The site considered here, on a methyltransferase domain-containing protein from Sutterellaceae, poses a problem of mixed chemistry. Its helices expose aliphatic and aromatic side chains among arginines and small polar residues, while the adjoining loops present backbone groups and a glutamate. A binder has to cover the nonpolar surface without leaving buried polar groups unpaired.

Target sequence: MTTAKNGSLPSVSSWVTRFLPAIPRDGGRVLDAACGLGRHSVLAALYGYPVLAVDRDDDFALRASGFPEIEFRKTDLETGSWPLGDELFSGIIVVNYLNRPLFPELVRHLAPGGVLIYQTFTKAHAEANGKPANPDHWLKSGELLTLVSPLTVTAFEEGRAANSFVERIVAVREKDDGEAERFPLAAFP

Starting minibinder, 63 residues: MKELKITLPNGEPIEAFISSDDDDDDYVEVTIKYKGFTFTLTMEKGDMESYFKGNPLINVTLE

Here is the predicted structure of the unmutated complex.
């Protein structure tokens, strides 16, 4: 098992680094939901995306203030109602966070053509590592495929990534006007 | 310490450097200084290569 340098910070997700460019650049912000210390918010900002970063903890607030592209908002996503108003996002990133009732709201608040990038732990991870202990916090096999409905799934993987057992998915809200343009599935070596 | 010269897609330069590169570790630290602030990312070495060097939207020069 490899321990990350500086002891406590998790590494950025390879899934996010791979698929971040699929997020459209022509309008809305990228939502980093349950952003933690903001590692993916910073990645998105460096790529030129405007970001809304939300977390119930304000650990990222000071560092976020250094990025004009990033707005941090201390926010609890588990209050039973969507706390971010009517804004539609060109991309939504969720990593290592699971709240099943949130998925209809994530779907509803993607802009047309918008991209959801989601990765979190499976039951296999909980079994191998003893956490997350709460079954509400790990995915059953194949569950992300169902949870993102009716978005169009463009990429999905389940298995071991380094020392974690995860599902990870990219799903897209189709544009409303029947355009034949498709989201890029660009390969990154 | 290696310096990364990064040019964003909008032409804006940012200062970044590899602040930890242990040969026995699959991870690196990339420190980013931007508009007076400092942020450190821990990345797998392959991700650093893919994100900073291979991405057509970001121009990166290593020194």
């Amino acid at each position: 098992m490899t321990t990350a340098k500086n002891g406590s910070l998790p590494s950025v997700s390879s899934w996010v680094t791979r698929f971040l460019p699929a997020i459209p650049r022509d309008g809305g912000r990228v939502l980093d939901a349950a952003c933690g210390l903001g590692r993916h918010s910073v990645l998105a900002a460096l790529y030129g995306y405007p970001v809304l970063a939300v977390d119930r903890d304000d650990d990222f607030a000071l560092r976020a203030s250094g990025f004009p592209e990033i707005e941090f908002r201390k926010t609890d996503l588990e209050t039973g109602s969507w706390p971010l108003g009517d804004e539609l996002f060109s991309g939504i990133i969720v990593v290592n966070y699971l709240n099943r009732p949130l998925f209809p709201e994530l779907v509803r608040h993607l802009a047309p053509g918008g991209v959801l990038i989601y990765q979190t732990f499976t039951k296999a991870h909980a079994e191998a590592n003893g956490k997350p202990a709460n079954p509400d916090h790990w995915l059953k096999s194949g569950e992300l495929l169902t949870l993102v409905s009716p978005l169009t799934v463009t990429a999905f993987e389940e298995g071991r990534a380094a020392n974690s057992f995860v599902e990870r998915i990219v799903a897209v809200r189709e544009k409303d006007d029947g355009e034949a343009e498709r989201f890029p599935l660009a390969a990154f070596p | 310490m290696k310096e990364l010269k990064i040019t964003l897609p909008n032409g804006e330069p940012i200062e970044a450097f590899i602040s930890s590169d242990d040969d026995d570790d699959d991870y690196v630290e990339v420190t980013i200084k931007y508009k007076g602030f400092t942020f450190t990312l821990t990345m797998e070495k392959g991700d650093m290569e893919s994100y900073f060097k291979g991405n057509p939207l970001i121009n990166v020069t290593l020194e």

All structures and effects on binding were computed by modelling the complex and assessing its interface, and none was measured.

In the starting model, the binder's fourth strand ran across the site and formed a backbone hydrogen bond with target V12, while its helix lay against target S14, L43 and Y47. A script chose the replacements, and each design was built on and compared with the incumbent, the best sequence up to that point.

## Design 1: D25L and L41F

Binder D25, in a loop, had no persistent contact with the target, whereas L41, on the fourth strand, rested against target R39, V42 and L43. The predicted effect of replacing both was negative, and the starting sequence was kept. The variant could not be placed reliably on the target. A phenyl ring may have been too bulky at position 41, although the loss of the loop aspartate could also have contributed.

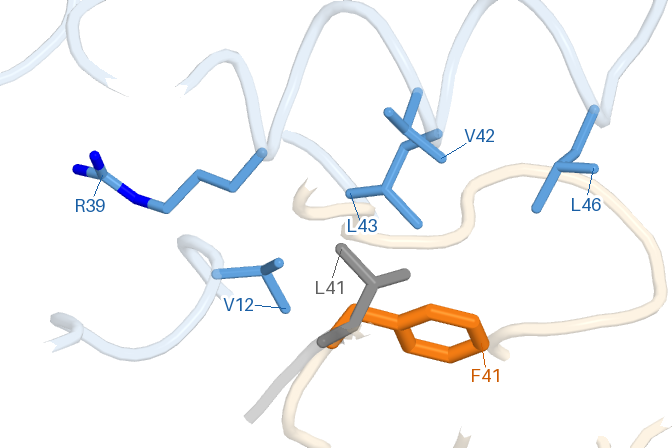
L41F overlaid on the earlier pose near target V12, R39, V42, L43 and L46, with the old side chain in gray, the new one in orange and target residues in blue. Throughout, dashed lines are the polar contacts of just the one model drawn; a bond that most other predictions lack is treated as absent in the text.

## Design 2: Y34R and F39M

On the binder's third strand, Y34 touched target F67, P68 and E69 and hydrogen-bonded to the last. On the fourth, F39 met target R39, V42, R63 and F67. Predicted affinity rose sharply, and this design became the incumbent.

R34 stayed against target F67 and formed a salt bridge with E69, while M39 lay against target G38, V42 and F67. Binder K35 also gained contact with target G66. Charge pairing and a more flexible nonpolar side chain were both plausible contributors, but their effects could not be separated.

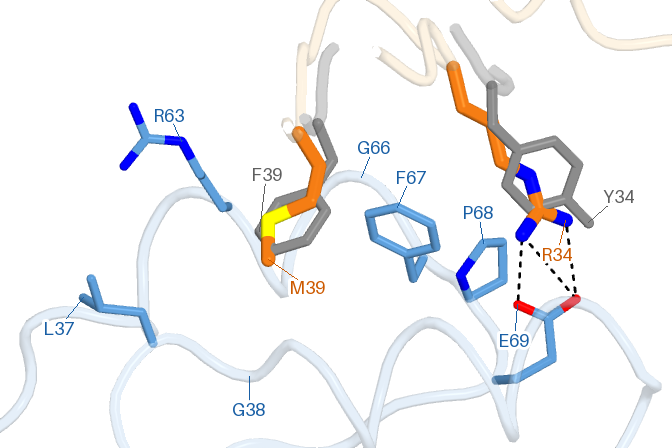
Y34R and F39M with target L37, G38, R63, G66, F67, P68 and E69.

## Design 3: K35Y and M43S

The binder's loop residue K35 lay against target G66 and P68, and M43, on the fourth strand, covered target V12. Together the replacements were predicted to be strongly deleterious, and they were discarded. Y35 kept the lysine's partners, but S43 only grazed target S11 and V12, and binder E44 and D47 lost their hydrogen bonds to target S14. This pattern suggested that lost nonpolar bulk at position 43 mattered, without excluding a cost from the tyrosine.

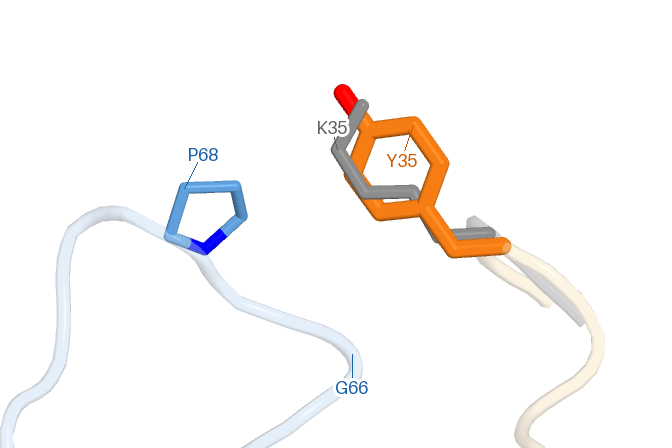
K35Y beside target G66 and P68.

## Design 4: L8R

L8, on the binder's first strand, made a nonpolar contact with target L46. With arginine there, predicted affinity fell steeply, and the incumbent stood. R8 nevertheless retained that contact, hydrogen-bonded to the backbone of target A45 and L46, and paired with target E69. Binder P9 and Y51 each lost an interaction with target Y47. The new bonds may not have repaid the cost of desolvating a charge, particularly as binder R34 already engaged the same glutamate in the incumbent.

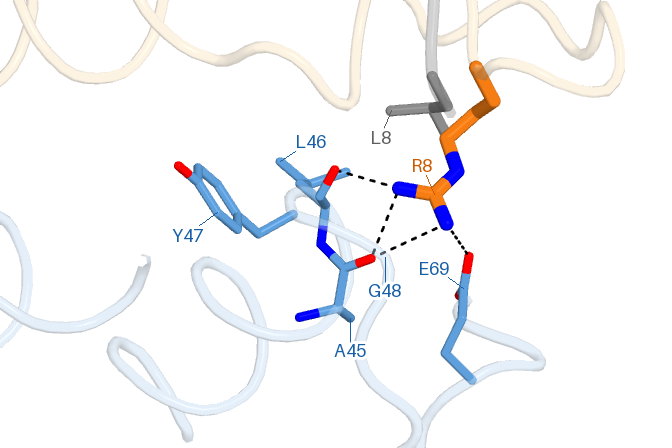
L8R with target A45, L46, Y47, G48 and E69.

## Design 5: T42V and S50A

Binder T42, on the fourth strand, touched target S11 and shared a backbone hydrogen bond with V12. S50, in the binder's helix, only brushed target T17 and Y47. The pair was predicted to be neutral and was not adopted. V42 preserved both interactions and also reached target L9, while A50 had no regular partner. Valine, like threonine, is beta-branched and suits a strand, which probably kept the backbone pairing intact.

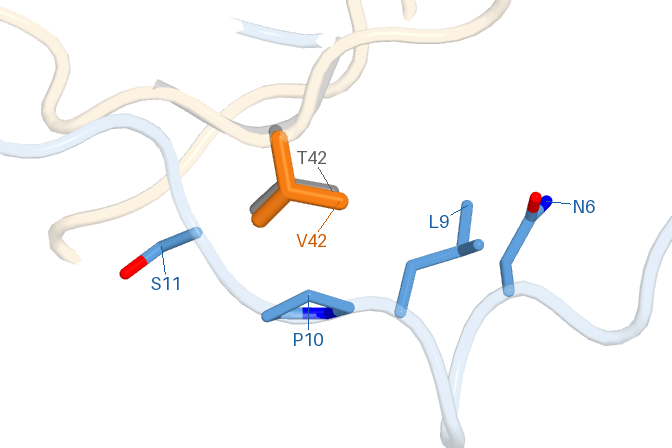
T42V alongside target N6, L9, P10 and S11.

## Design 6: R34K

In the incumbent, the third-strand R34 lay on target F67 and formed a salt bridge with E69. The replacement conserved the charge, yet its predicted effect was strongly negative, so arginine was retained. K34 made both of the same contacts, but binder K35, F37 and T38 lost interactions with target G66, S65 and R63, respectively. The reach and flat shape of the guanidinium group may have helped to seat this whole segment.

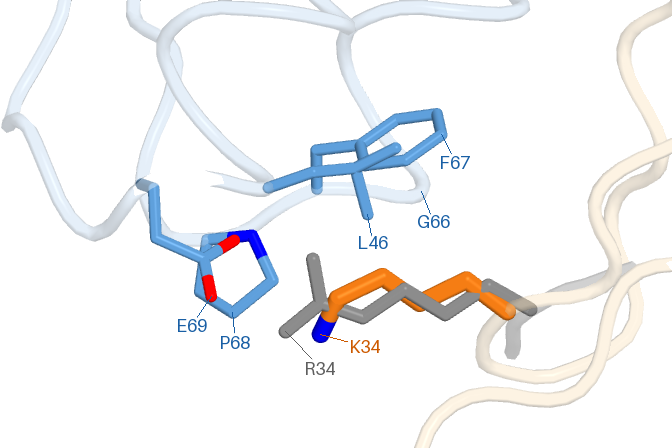
R34K with target L46, G66, F67, P68 and E69.

## Design 7: F37W and E44F

Both replacements fell on the binder's fourth strand, where F37 covered target L62, S65 and G66, and E44 accepted a hydrogen bond from target S14. Predicted affinity fell, and neither was kept. W37 held on to target L62 and G66 but not S65, and F44 merely skimmed target S14. Either a poorer fit of the larger ring or the missing hydrogen bond could have accounted for the decline.

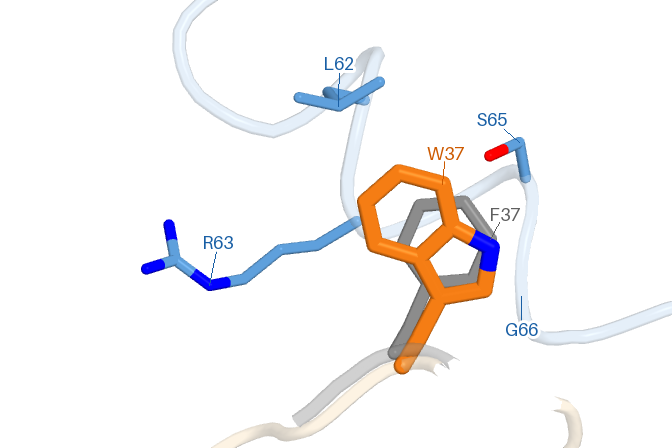
F37W next to target L62, R63, S65 and G66.

## Design 8: M39L

Binder M39 extended from the fourth strand to target G38, V42 and F67. Leucine was predicted to be deleterious, and methionine stayed. L39 contacted target V42, F60 and R63, while hydrogen bonds from binder T38, E44 and Y51 to target R63, S14 and Y47, respectively, disappeared. A branched side chain probably adapted less easily to this surface and shifted the neighbouring contacts.

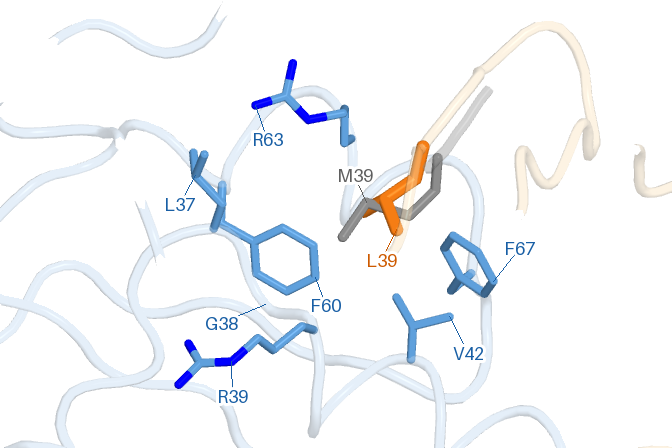
M39L among target G38, R39, V42, F60, R63 and F67.

## Design 9: L57F

L57, in the loop after the binder's helix, touched target R25 in the incumbent. The predicted effect of phenylalanine was positive, and L57F joined Y34R and F39M in a new incumbent.

F57 lay against target Y47 and G48. In the same loop, P56 gained contact with target Y47, and N55 hydrogen-bonded to the backbone of target L46. The ring appeared to settle the loop over the end of this target helix, presumably outweighing the interactions that binder L8, P9 and Y51 lost there.

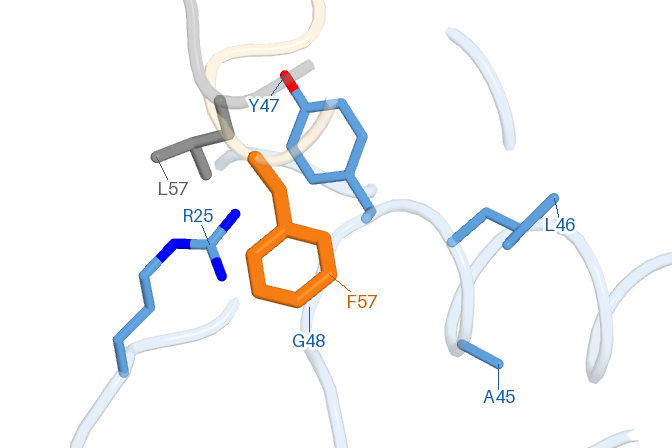
L57F with target R25, A45, L46, Y47 and G48.

## Design 10: I32F

I32, on the binder's third strand, made only glancing contact with target V42, L46 and F67. A large fall in predicted affinity followed its replacement, and isoleucine was kept. F32 pressed against target L46, but binder K35 came away from target G66 and P68. The ring may have acted as a wedge, improving one local contact while lifting the nearby loop.

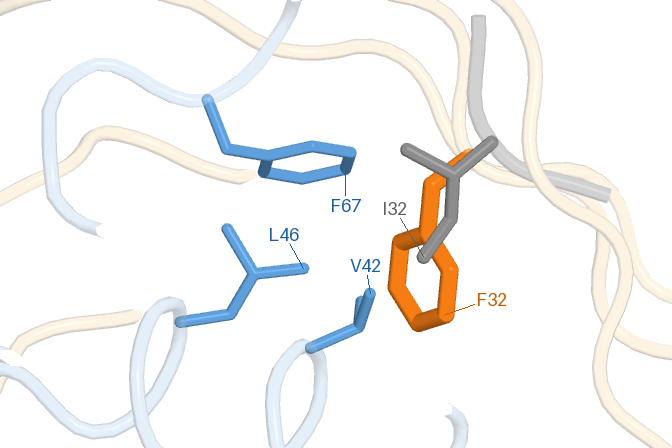
I32F facing target V42, L46 and F67.

## Design 11: L8R with F57 present

In this incumbent, the first-strand L8 was only marginally in touch with target L46 and E69. Arginine was again predicted to be strongly deleterious and was rejected. R8 formed a salt bridge with target E69, while binder K35 lost target P68 and binder F37 lost target S65. In both backgrounds, a second arginine at this glutamate may have disturbed the arrangement around binder R34, or the leucine may have been needed for the binder's own packing.

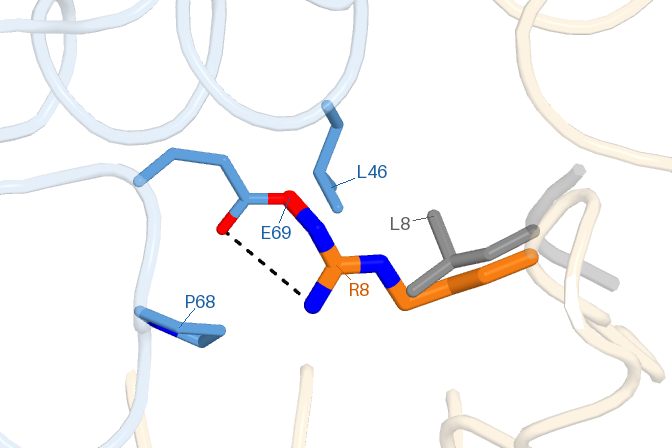
L8R near target L46, P68 and E69.

## Design 12: S50T

The binder's helical S50 had just a faint contact with target T17. Predicted affinity was essentially unchanged with threonine, and the incumbent remained. T50 made no lasting contact with the target. As with the earlier alanine, this suggested a peripheral position that tolerated small side chains.

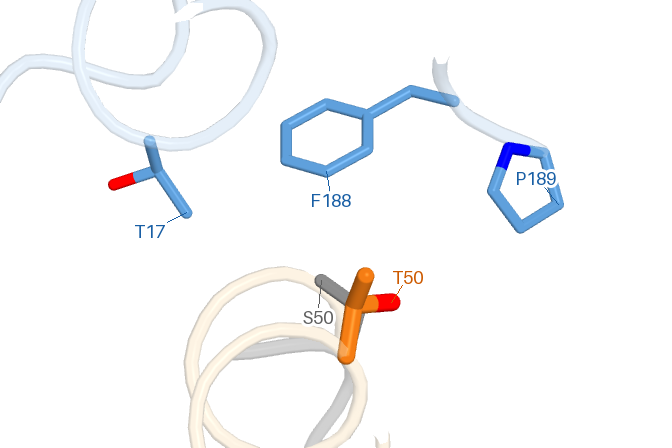
S50T with target T17, F188 and P189.

## Design 13: K35N

Binder K35, in the loop preceding the fourth strand, rested on target G66 and P68. The replacement was predicted to be neutral and was not carried forward. N35 no longer reached target P68, but stayed against G66 and hydrogen-bonded to its backbone. One interaction may have compensated for the other, and a positive charge seemed unnecessary here.

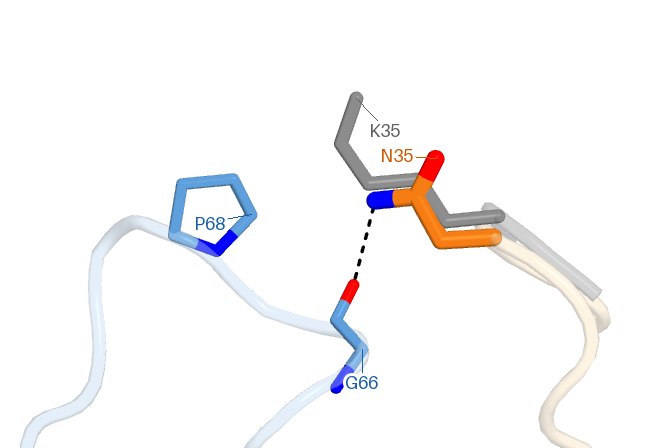
K35N beside target G66 and P68.

## Design 14: F37L and I58R

On the binder's fourth strand, F37 spanned target L62, R63, S65 and G66, whereas the loop residue I58 scarcely reached target L46. The predicted effect was strongly negative, and both replacements were dropped. L37 contacted only target L62, and R58 found no consistent partner. Binder N55 also lost its hydrogen bond to target L46, and F57 its contact with target G48. Reduced coverage at position 37 and a disturbed loop around position 58 were both possible causes.

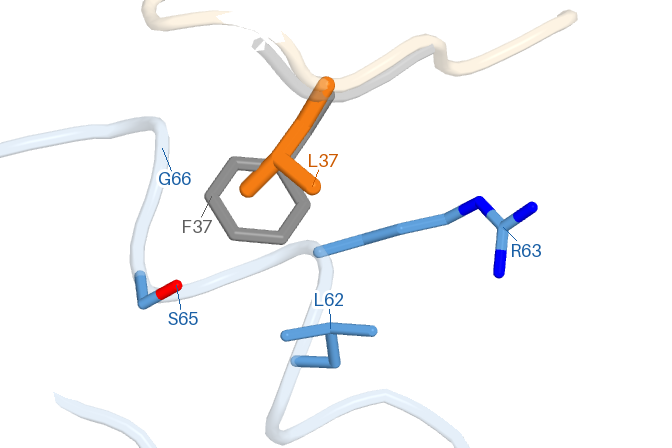
F37L with target L62, R63, S65 and G66.

## Design 15: I32Y

Tyrosine replaced the binder's third-strand I32, which lightly touched target V42, L46 and F67. Predicted affinity fell markedly, leaving the incumbent in place. Y32 lay against target V42 and L46, but binder R34 separated from target F67, and binder K35 from target G66 and P68. The resemblance to I32F supported the inference that an aromatic ring was too large here.

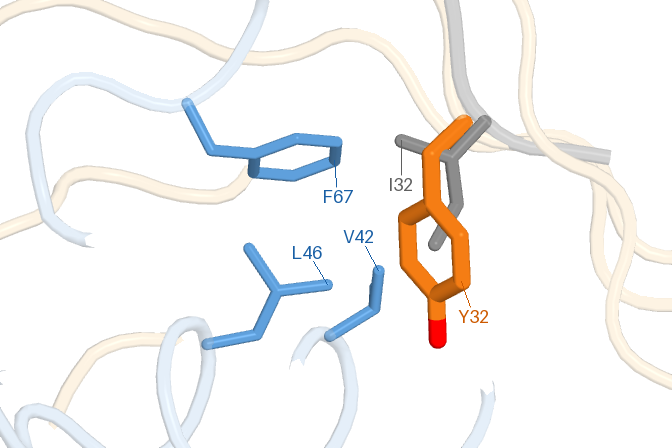
I32Y facing target V42, L46 and F67.

## Design 16: Y51D

From the binder's helix, Y51 lay against target L43 and Y47 and hydrogen-bonded to the L43 backbone. Aspartate was predicted to be highly deleterious and was not retained. No dependable binding arrangement emerged, so new contacts could not be assigned. A short carboxylate would be expected to forfeit both the aromatic packing and the hydrogen-bond donor, while placing a charge beside nonpolar surface.

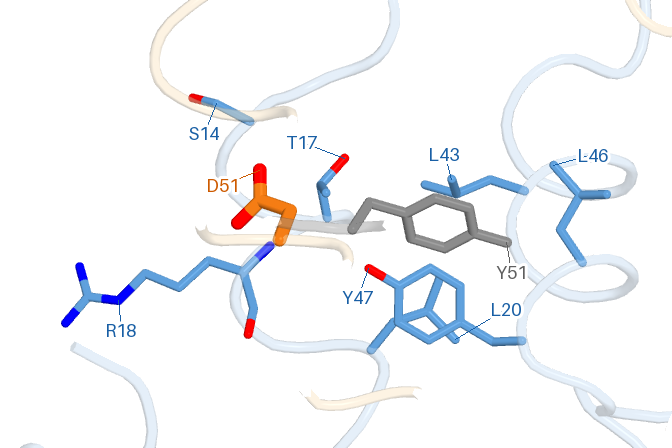
Y51D with target S14, T17, L20, L43, L46 and Y47.

## Design 17: G54D

G54, at the end of the binder's helix, made minimal contact with target Y47. The predicted effect was neutral, and glycine was kept. D54 did not engage the target steadily, and contacts elsewhere, mostly around target L46 and Y47, were both gained and lost. The carboxylate probably remained in solvent, where it cost little.

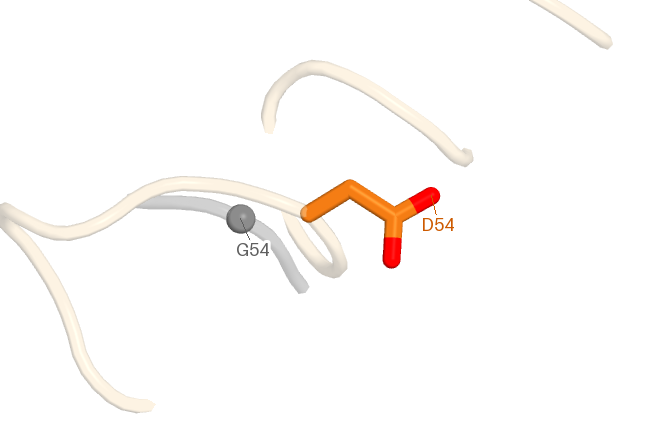
G54D, with no target residue near enough to be drawn.

## Design 18: M43E

Binder M43, on the fourth strand, lay against target V12. Glutamate caused a steep fall in predicted affinity, and the incumbent was unchanged. The modelling gave no trustworthy placement for this variant. Taken with the design containing M43S, the result suggested that the target valine needed a nonpolar partner, perhaps to shelter the adjacent backbone hydrogen bond.

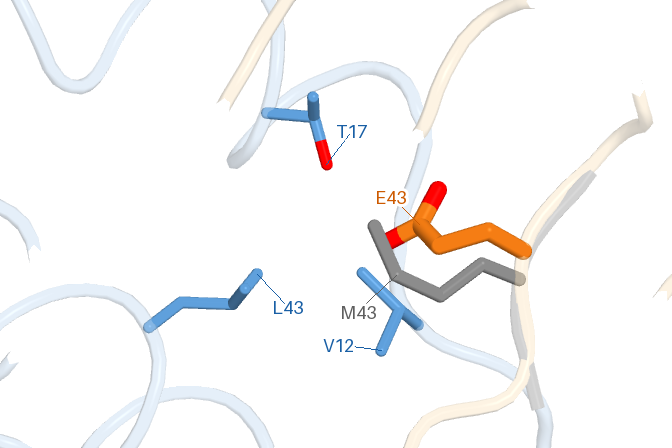
M43E overlaid on the incumbent's pose, with target V12, T17 and L43.

## Resulting sequence and preferences of the site

The best design overall was design 9, which carried Y34R, F39M and L57F. Its interface was modelled with confidence, and its predicted affinity was far above that of the starting minibinder.

Final sequence: MKELKITLPNGEPIEAFISSDDDDDDYVEVTIKRKGFTMTLTMEKGDMESYFKGNPFINVTLE

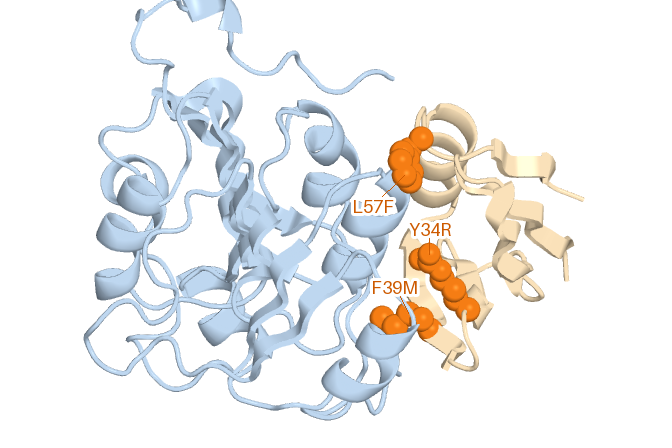
The whole final complex, with the target in pale blue, the binder in pale orange and side chains that differ from the start as orange spheres.

The predictions favored an interface built on the binder's fourth strand. This meant phenylalanine at position 37 over target L62, R63, S65 and G66, flexible methionine rather than leucine at 39 beside target V42, and a nonpolar side chain at 43 against target V12. Position 42 paired with the target through its backbone and accepted threonine or valine. Leucine at 41 and a hydrogen-bond acceptor at 44 also appeared preferable, although these positions, like 37, were changed only in pairs.

On either side of that strand, the predictions favored arginine over lysine at binder position 34, facing target F67 and E69, and aromatic residues around target Y47, namely tyrosine at 51 and phenylalanine at 57. Binder positions 35, 50 and 54 tolerated modest replacements without predicted gain. The models disfavored aromatic rings at 32, arginine at 8, and acidic residues at 43 or 51. Added contacts, even salt bridges, were not by themselves enough to raise predicted affinity.